Mutating a nanobody against [ribosomal protein bS18]-alanine N-acetyltransferase

Target, from Sphingomonadales: MTEAFSPEFGESWNENQCRSMLSLPGTKLILAQTNQDYCGFIISRTVLDEEELLMIAVSPGYQKKGLGRILLKKLIENARNRGITSIFLEVRSTNKAQILYGKFGFQKIGFRKAYYTGNDAQKFDAISYRLDL

Starting nanobody, with both chains numbered sequentially: QVQLVESGGGLVQAGGSLRLSCGASGTILFIIIMGWYRQASGKQRELVASIFSNGITNYADSVKGRFTISRDNAKNTVYLQMNSLKPEDTAVYYCKAYTTRGMTLNSYWGQGTQVTVSS

The two are predicted to dock like this:
């Protein structure tokens, strides 16, 4: 998850922003590793009975091997065990992870149109999803 | 791009100590994990220790209690304090950093530094 309204803060967080995110109350890390390598992770944040998926990252060698699905399944199981009632996330409309989220039953609940007028500005839209647990 | 430079390797007698350092430079990125791997002659590279940006550590069973990993996030530097060294710790030690951009977890290797433990 990145900031929805600023391209300079979008998918490219600086070191201080990432450290601050990991230090927030309710922040959790789910990590995927093999014997000798770290292959991916999820960062999420709990507020009351809601969980927000903030970031999911998978190494290139594992992106087509179902690791994203495994990580998301772990998040969902963990959230249910903690009594979480819904999981939320936001992605750019071009993000291929939407296929994965759809397979888990995440439903589109919102849409934000981002509009740029600069010469080199890219348009992107943000889509919000929710999974009821 | 991230560049990693290791230092601190060398020759040491069994029972001795060494401190390895690895500095990261290049494009400003979030480095979520830094770690040390080693490769003895004729063997596969193996994880020795790793440390997350929030301080959580992981160690190979063979080094627990003898090695300590730490990091200085302000300097993007990771250290490996190696105590009670044994001949089987002889290897080339490589620094590795894991970074994120978008939904991709990338990693970068250093060039390695030789550690030799004499009996």
């Amino acid at each position: 998850m990145t900031e929805a309204f600023s391209p300079e803060f979008g998918e490219s967080w600086n070191e201080n922003q990432c450290r601050s995110m990991l230090s927030l109350p309710g922040t959790k890390l789910i990590l995927a590793q093999t014997n000798q390598d770290y292959c991916g992770f999820i960062i999420s944040r709990t507020v009351l009975d809601e969980e927000e998926l903030l970031m999911i990252a998978v190494s290139p060698g594992y992106q087509k091997k179902g690791l994203g699905r495994i990580l998301l399944k772990k998040l969902i199981e963990n959230a249910r065990n903690r009594g979480i009632t819904s999981i939320f996330l936001e992605v750019r409309s071009t993000n291929k992870a939407q296929i994965l989220y759809g397979k888990f039953g995440f439903q589109k609940i919102g849409f934000r149109k981002a509009y740029y007028t600069g010469n080199d500005a890219q348009k992107f839209d943000a889509i919000s999803y929710r999974l009821d647990l | 791009q991230v560049q990693l430079v290791e230092s601190g390797g060398g020759l040491v007698q069994a029972g001795g100590s060494l401190r390895l350092s690895c500095g990261a430079s290049g494009t400003i990125l979030f480095i979520i994990i830094m770690g040390w791997y080693r490769q003895a002659s004729g063997k596969q590279r193996e994880l020795v220790a790793s440390i997350f940006s929030n301080g959580i550590t992981n160690y190979a069973d063979s080094v627990k209690g003898r090695f300590t990993i730490s990091r200085d996030n302000a300097k993007n530097t990771v250290y490996l304090q190696m105590n009670s060294l044994k001949p089987e710790d002889t290897a080339v030690y490589y620094c590795k950093a894991y970074t994120t951009r978008g939904m991709t977890l990338n990693s970068y290797w250093g060039q390695g530094t030789q550690v030799t433990v004499s009996s």

All structures and outcomes here were computed, and no affinity was measured.

1. The binder bearing Y98P/L105F was predicted to fall far short of its parent (the best design so far, here the starting one). In CDR3, Tyr98 had hydrogen-bonded to target Asp37 and packed against Tyr38, while Leu105 had nestled against target Phe41 and Ala57 and made a backbone bond with Val58. The variant gave no reliable pose, so neither mutation could be singled out.

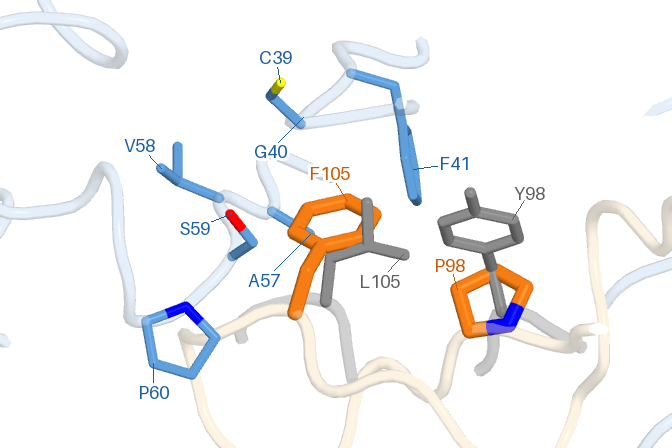
Y98P/L105F overlaid on the parent's pose near target Phe41, Ala57 and Val58, with old side chains gray, new ones orange and target residues blue. Here and below, any dashes link polar atoms that lie close in one sampled model; the description keeps to bonds found in a majority of the models.

2. In the S53A/L105G variant, the predicted interaction was greatly weakened, and again no placement was dependable. Ser53 in CDR2 had only grazed target Leu22, so stripping away the hydrophobic Leu105 side chain seemed the likelier cause.

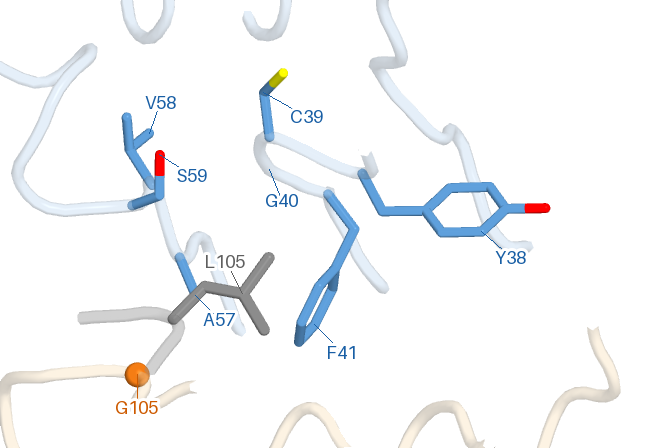
L105G overlaid on the parent's pose near target Phe41, Ala57 and Val58.

3. The N54W/M103S variant was a stronger predicted binder and became the parent. Asn54 in CDR2 had lacked a stable contact, whereas tryptophan reached target Leu22 and Ile43. Ser103 gave up methionine's packing on target Ala97 but kept the backbone bond to Val58. The new hydrophobic contact probably outweighed that loss.

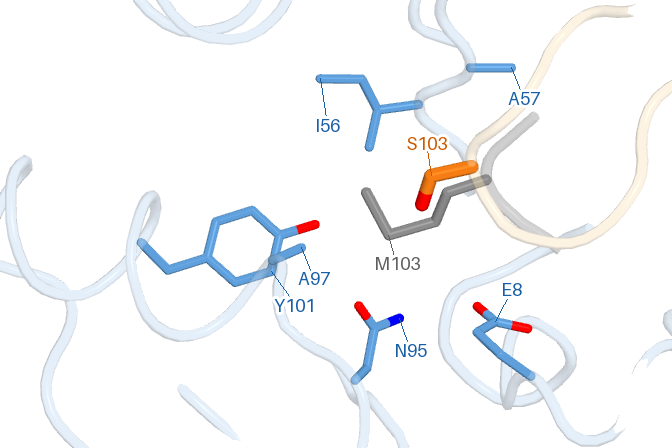
M103S beside target Ile56, Ala57 and Ala97.

4. The F30I/Y98F variant's computed affinity was lower than the parent's. Phe30 in CDR1 had rested on Glu15 and Cys18 in a target helix, where isoleucine found no lasting contact. Phe98 still lay against target Tyr38 but lacked the hydroxyl that bonded to Asp37. Either loss could have mattered.

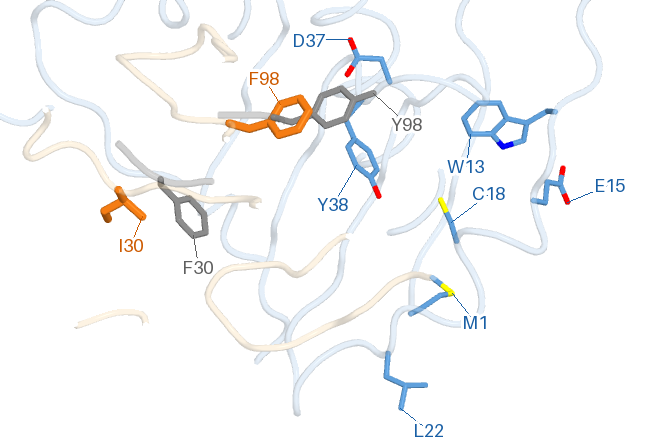
F30I/Y98F with target Glu15, Cys18, Asp37 and Tyr38.

5. Y98N/R101T was predicted to reduce affinity sharply. Asn98 held neither target Asp37 nor Tyr38, suggesting that a short polar group could not replace the ring and its hydroxyl. Elsewhere in CDR3, Arg101 had made no consistent contact, and threonine merely brushed target Ser12.

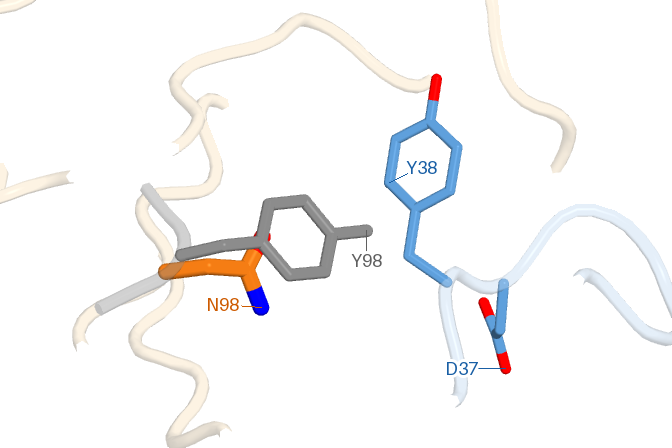
Y98N beside target Asp37 and Tyr38.

6. The binder bearing I32W/G102A underperformed the parent in the prediction. Trp32 in CDR1 extended isoleucine's contact with target Phe41 to Leu22 and Ile43. Ala102 skimmed target Glu8 much as glycine had, and binder Phe52 traded target Leu29 for Tyr38. These contacts did not clearly explain the decline.

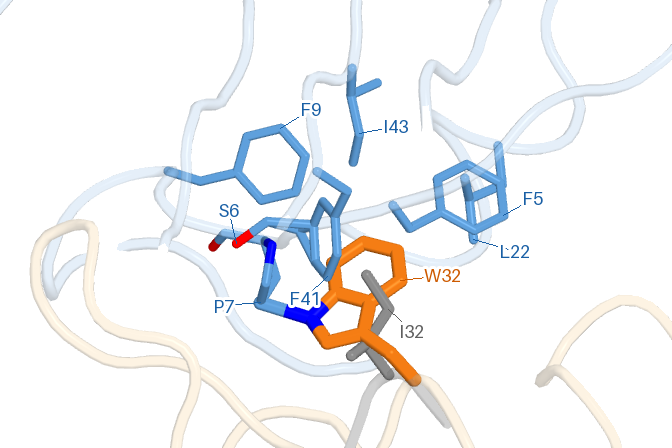
I32W near target Leu22, Phe41 and Ile43.

7. In the I32L/S53G variant, the modelled interaction was weakened. Leu32 sat on target Phe41 as isoleucine had, and position 53 remained peripheral. However, binder Trp54 lost target Ile43, perhaps because glycine loosened CDR2 or leucine altered the neighbouring packing.

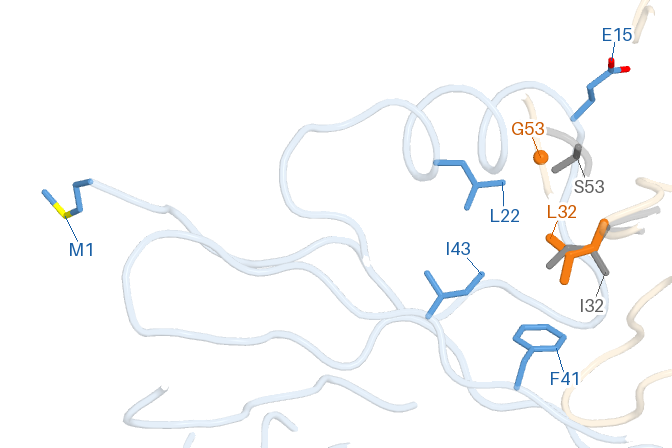
I32L/S53G with target Glu15, Leu22, Phe41 and Ile43.

8. The R101T/T104F variant was a weaker predicted binder than the parent. Thr104 in CDR3 had packed on target Pro60 and hydrogen-bonded to Gln63. Phenylalanine touched both but could not supply that bond, a plausible cost. Thr101 again made only glancing contact with target Ser12.

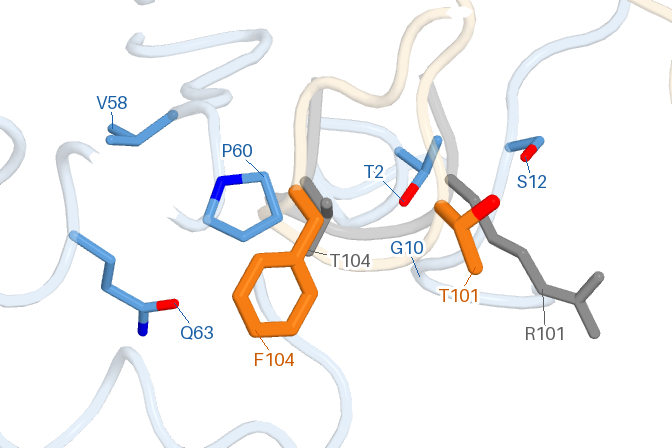
R101T/T104F with target Ser12, Pro60 and Gln63.

9. The I32W/T100V variant's expected affinity was higher, making it the new parent. Trp32 now spread across target Trp13, Leu22, Phe41, Ile43 and Met55. In CDR3, replacing threonine's hydroxyl with a methyl suited this greasy surface, and Val100 added target Met55 and Ala57 to its Phe41 contact. Since I32W had also appeared in variant 6, its value seemed to depend on the accompanying mutation.

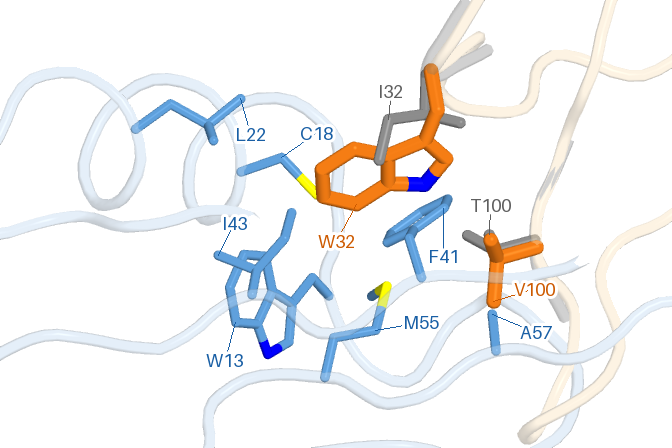
I32W/T100V against target Trp13, Leu22, Phe41, Ile43, Met55 and Ala57.

10. S50M/Y98A was predicted to lower affinity greatly. Both new side chains still touched target Tyr38, but Ser50 in CDR2 lost its hydrogen bond to that residue, as did binder Asn58. The bond from position 98 to target Asp37 also vanished. Binder Tyr37 picked up Asp37, apparently without making up for the disruption.

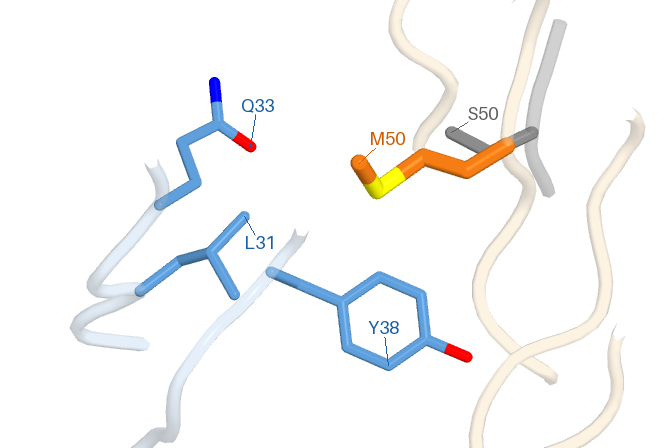
S50M near target Leu31, Gln33 and Tyr38.

11. The binder bearing S50G/S103Y was predicted to outperform the parent and replaced it. Tyr103 kept the backbone bond to target Val58 and added packing against Ile56, Val58, Gln63 and Ala97, filling space serine had left unused. Gly50 gave up the hydrogen bond to target Tyr38, while framework Leu47 gained a backbone bond to target Asn35. The aromatic packing was the more obvious benefit, though the mutations were not separated.

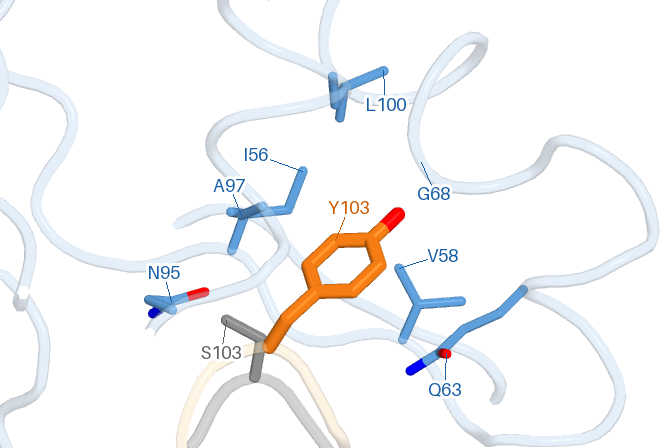
S103Y among target Ile56, Val58, Gln63 and Ala97.

12. In the F52W/G102F variant, the computed interaction was weakened. Trp52 in CDR2 retained target Leu29 and Leu31 and added Phe41. Phe102 reached target Phe9 and Arg92 but lost glycine's backbone bond to Glu11, and binder Trp32 lost target Phe9 and Gly10. The extra bulk may have displaced existing interactions.

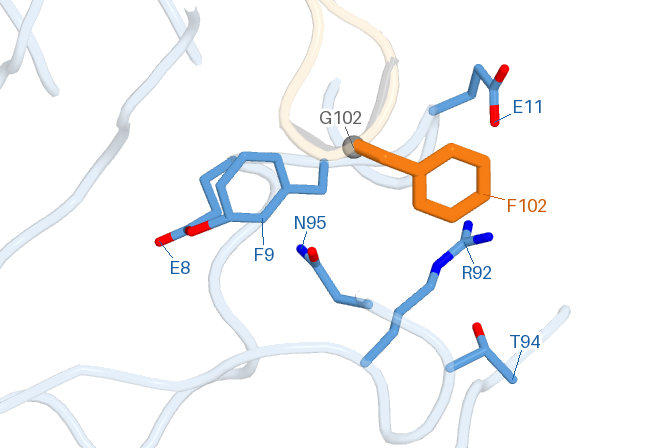
G102F near target Phe9, Glu11 and Arg92.

13. The Y103K/L105E variant was a far weaker predicted binder, with no trustworthy pose. It put charges at two positions that had packed around target Val58. Burying them would probably have been costly, especially glutamate against target Phe41 and Ala57.

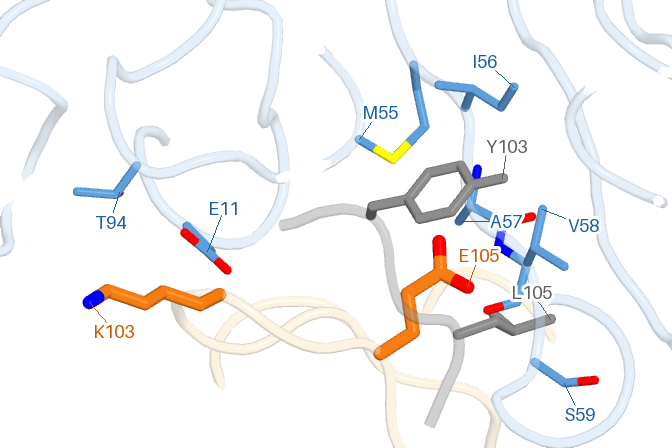
Y103K/L105E overlaid on the parent's pose near target Ile56, Ala57 and Val58.

14. The G50S/Y103G variant's predicted affinity was much lower, and its placement was uncertain. With Ser50 restored, it differed from variant 9 only in having glycine rather than serine at 103, which implicated Gly103. Beyond removing tyrosine's packing, glycine may have left the loop too flexible to pair with target Val58.

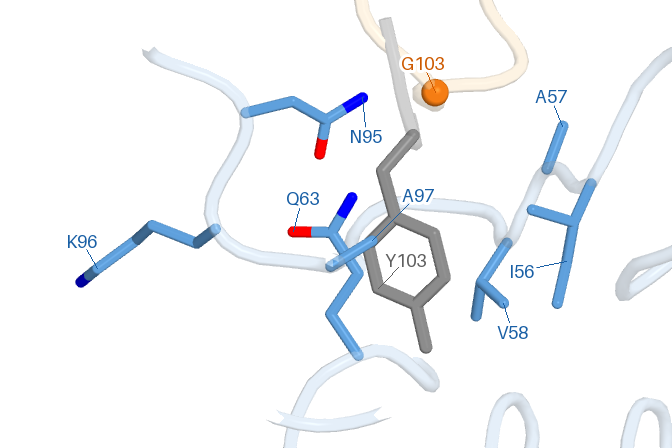
Y103G near target Ile56, Val58, Gln63 and Ala97.

15. F52N/Y103K was predicted to cut affinity severely. No convincing pose emerged after two aromatic rings were removed: Phe52 from target Leu29 and Leu31, and Tyr103 from the patch around Val58. Polar replacements seemed ill suited to these surfaces, but their separate costs were unresolved.

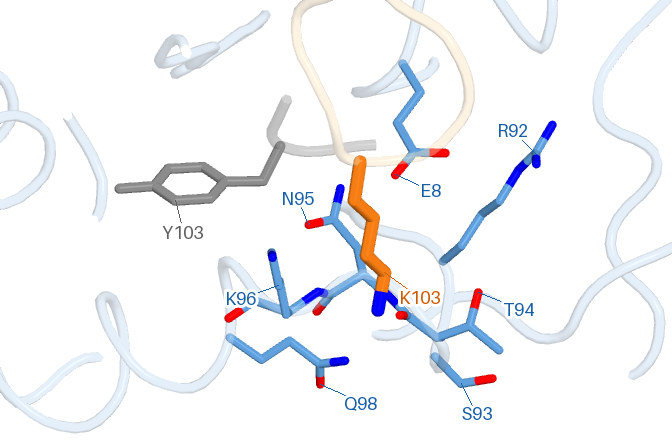
Y103K overlaid on the parent's pose near target Glu8, Arg92 and Asn95.

16. The binder bearing G50D/R101K fared far worse than the parent in the prediction. Asp50 packed against target Tyr38 and hydrogen-bonded to it, but Lys101 lost the contact arginine now made with target Glu11. Binder Leu47 lost its bond to target Asn35, and Trp32 slipped off target Phe9 and Gly10. The new bond may not have repaid the cost of enclosing a charge.

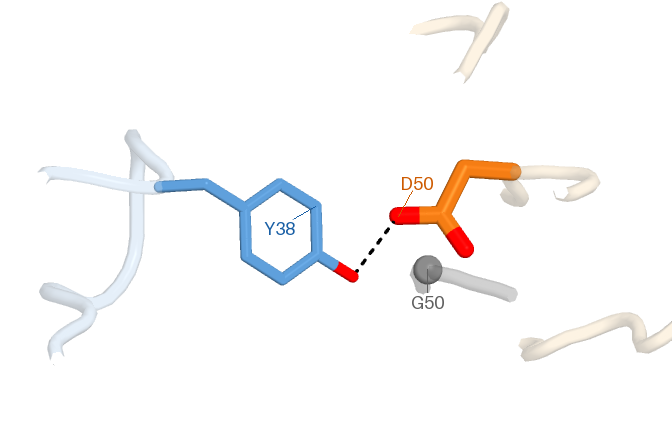
G50D beside target Tyr38.

17. In the I56V/T104L variant, the predicted interaction was weakened. Binder Ile56 in CDR2 had only brushed target Leu29, and valine made no persistent contact. Leu104 touched target Gln63 but lost both threonine's hydrogen bond and its packing on Pro60. Binder Tyr103 gained a bond to Gln63 while losing target Ile56. Together with variant 8, this suggested a preference for threonine at 104.

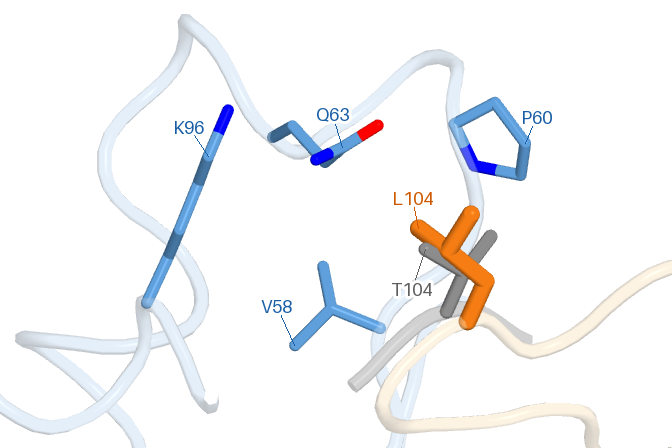
T104L near target Val58, Pro60 and Gln63.

The best design overall was variant 11, carrying I32W/S50G/N54W/T100V/M103Y relative to the start. Its modelled interface was confident, and it was predicted to bind far better than the starting nanobody.

Final sequence: QVQLVESGGGLVQAGGSLRLSCGASGTILFIWIMGWYRQASGKQRELVAGIFSWGITNYADSVKGRFTISRDNAKNTVYLQMNSLKPEDTAVYYCKAYTVRGYTLNSYWGQGTQVTVSS

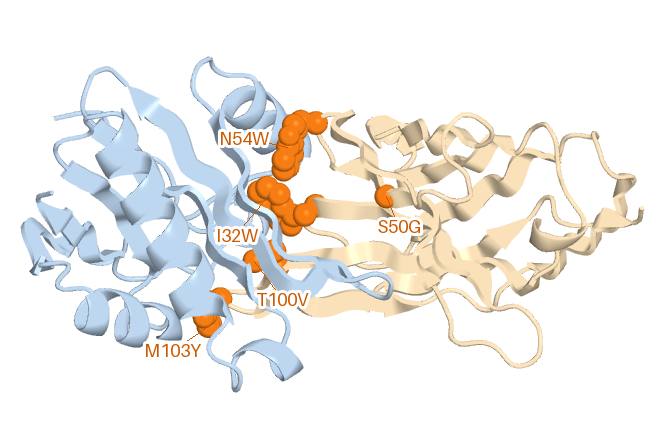
The final complex, with the target pale blue, the binder pale orange and side chains differing from the start as orange spheres.

The predictions favored hydrophobic coverage of the target's Leu22, Leu29, Leu31, Phe41, Ile43, Met55 and Ala57. The binder supplied this with aromatics at 32, 52 and 54, a compact valine at 100 and leucine at 105. Tyr103 added packing toward target Ala97, and the backbones of 103 and 105 paired with target Val58. Around that core, the favored design kept Phe30 on the target helix, Tyr98 against target Asp37 and Tyr38, a salt bridge from Lys96 to Asp37, and Thr104 bonded to target Gln63.

Because mutations came in pairs, most individual preferences remained inferences. With that caveat, the predictions favored keeping positions 50 and 102 small, retaining the hydroxyls at 98 and 104, and avoiding charge or glycine at 103 and 105.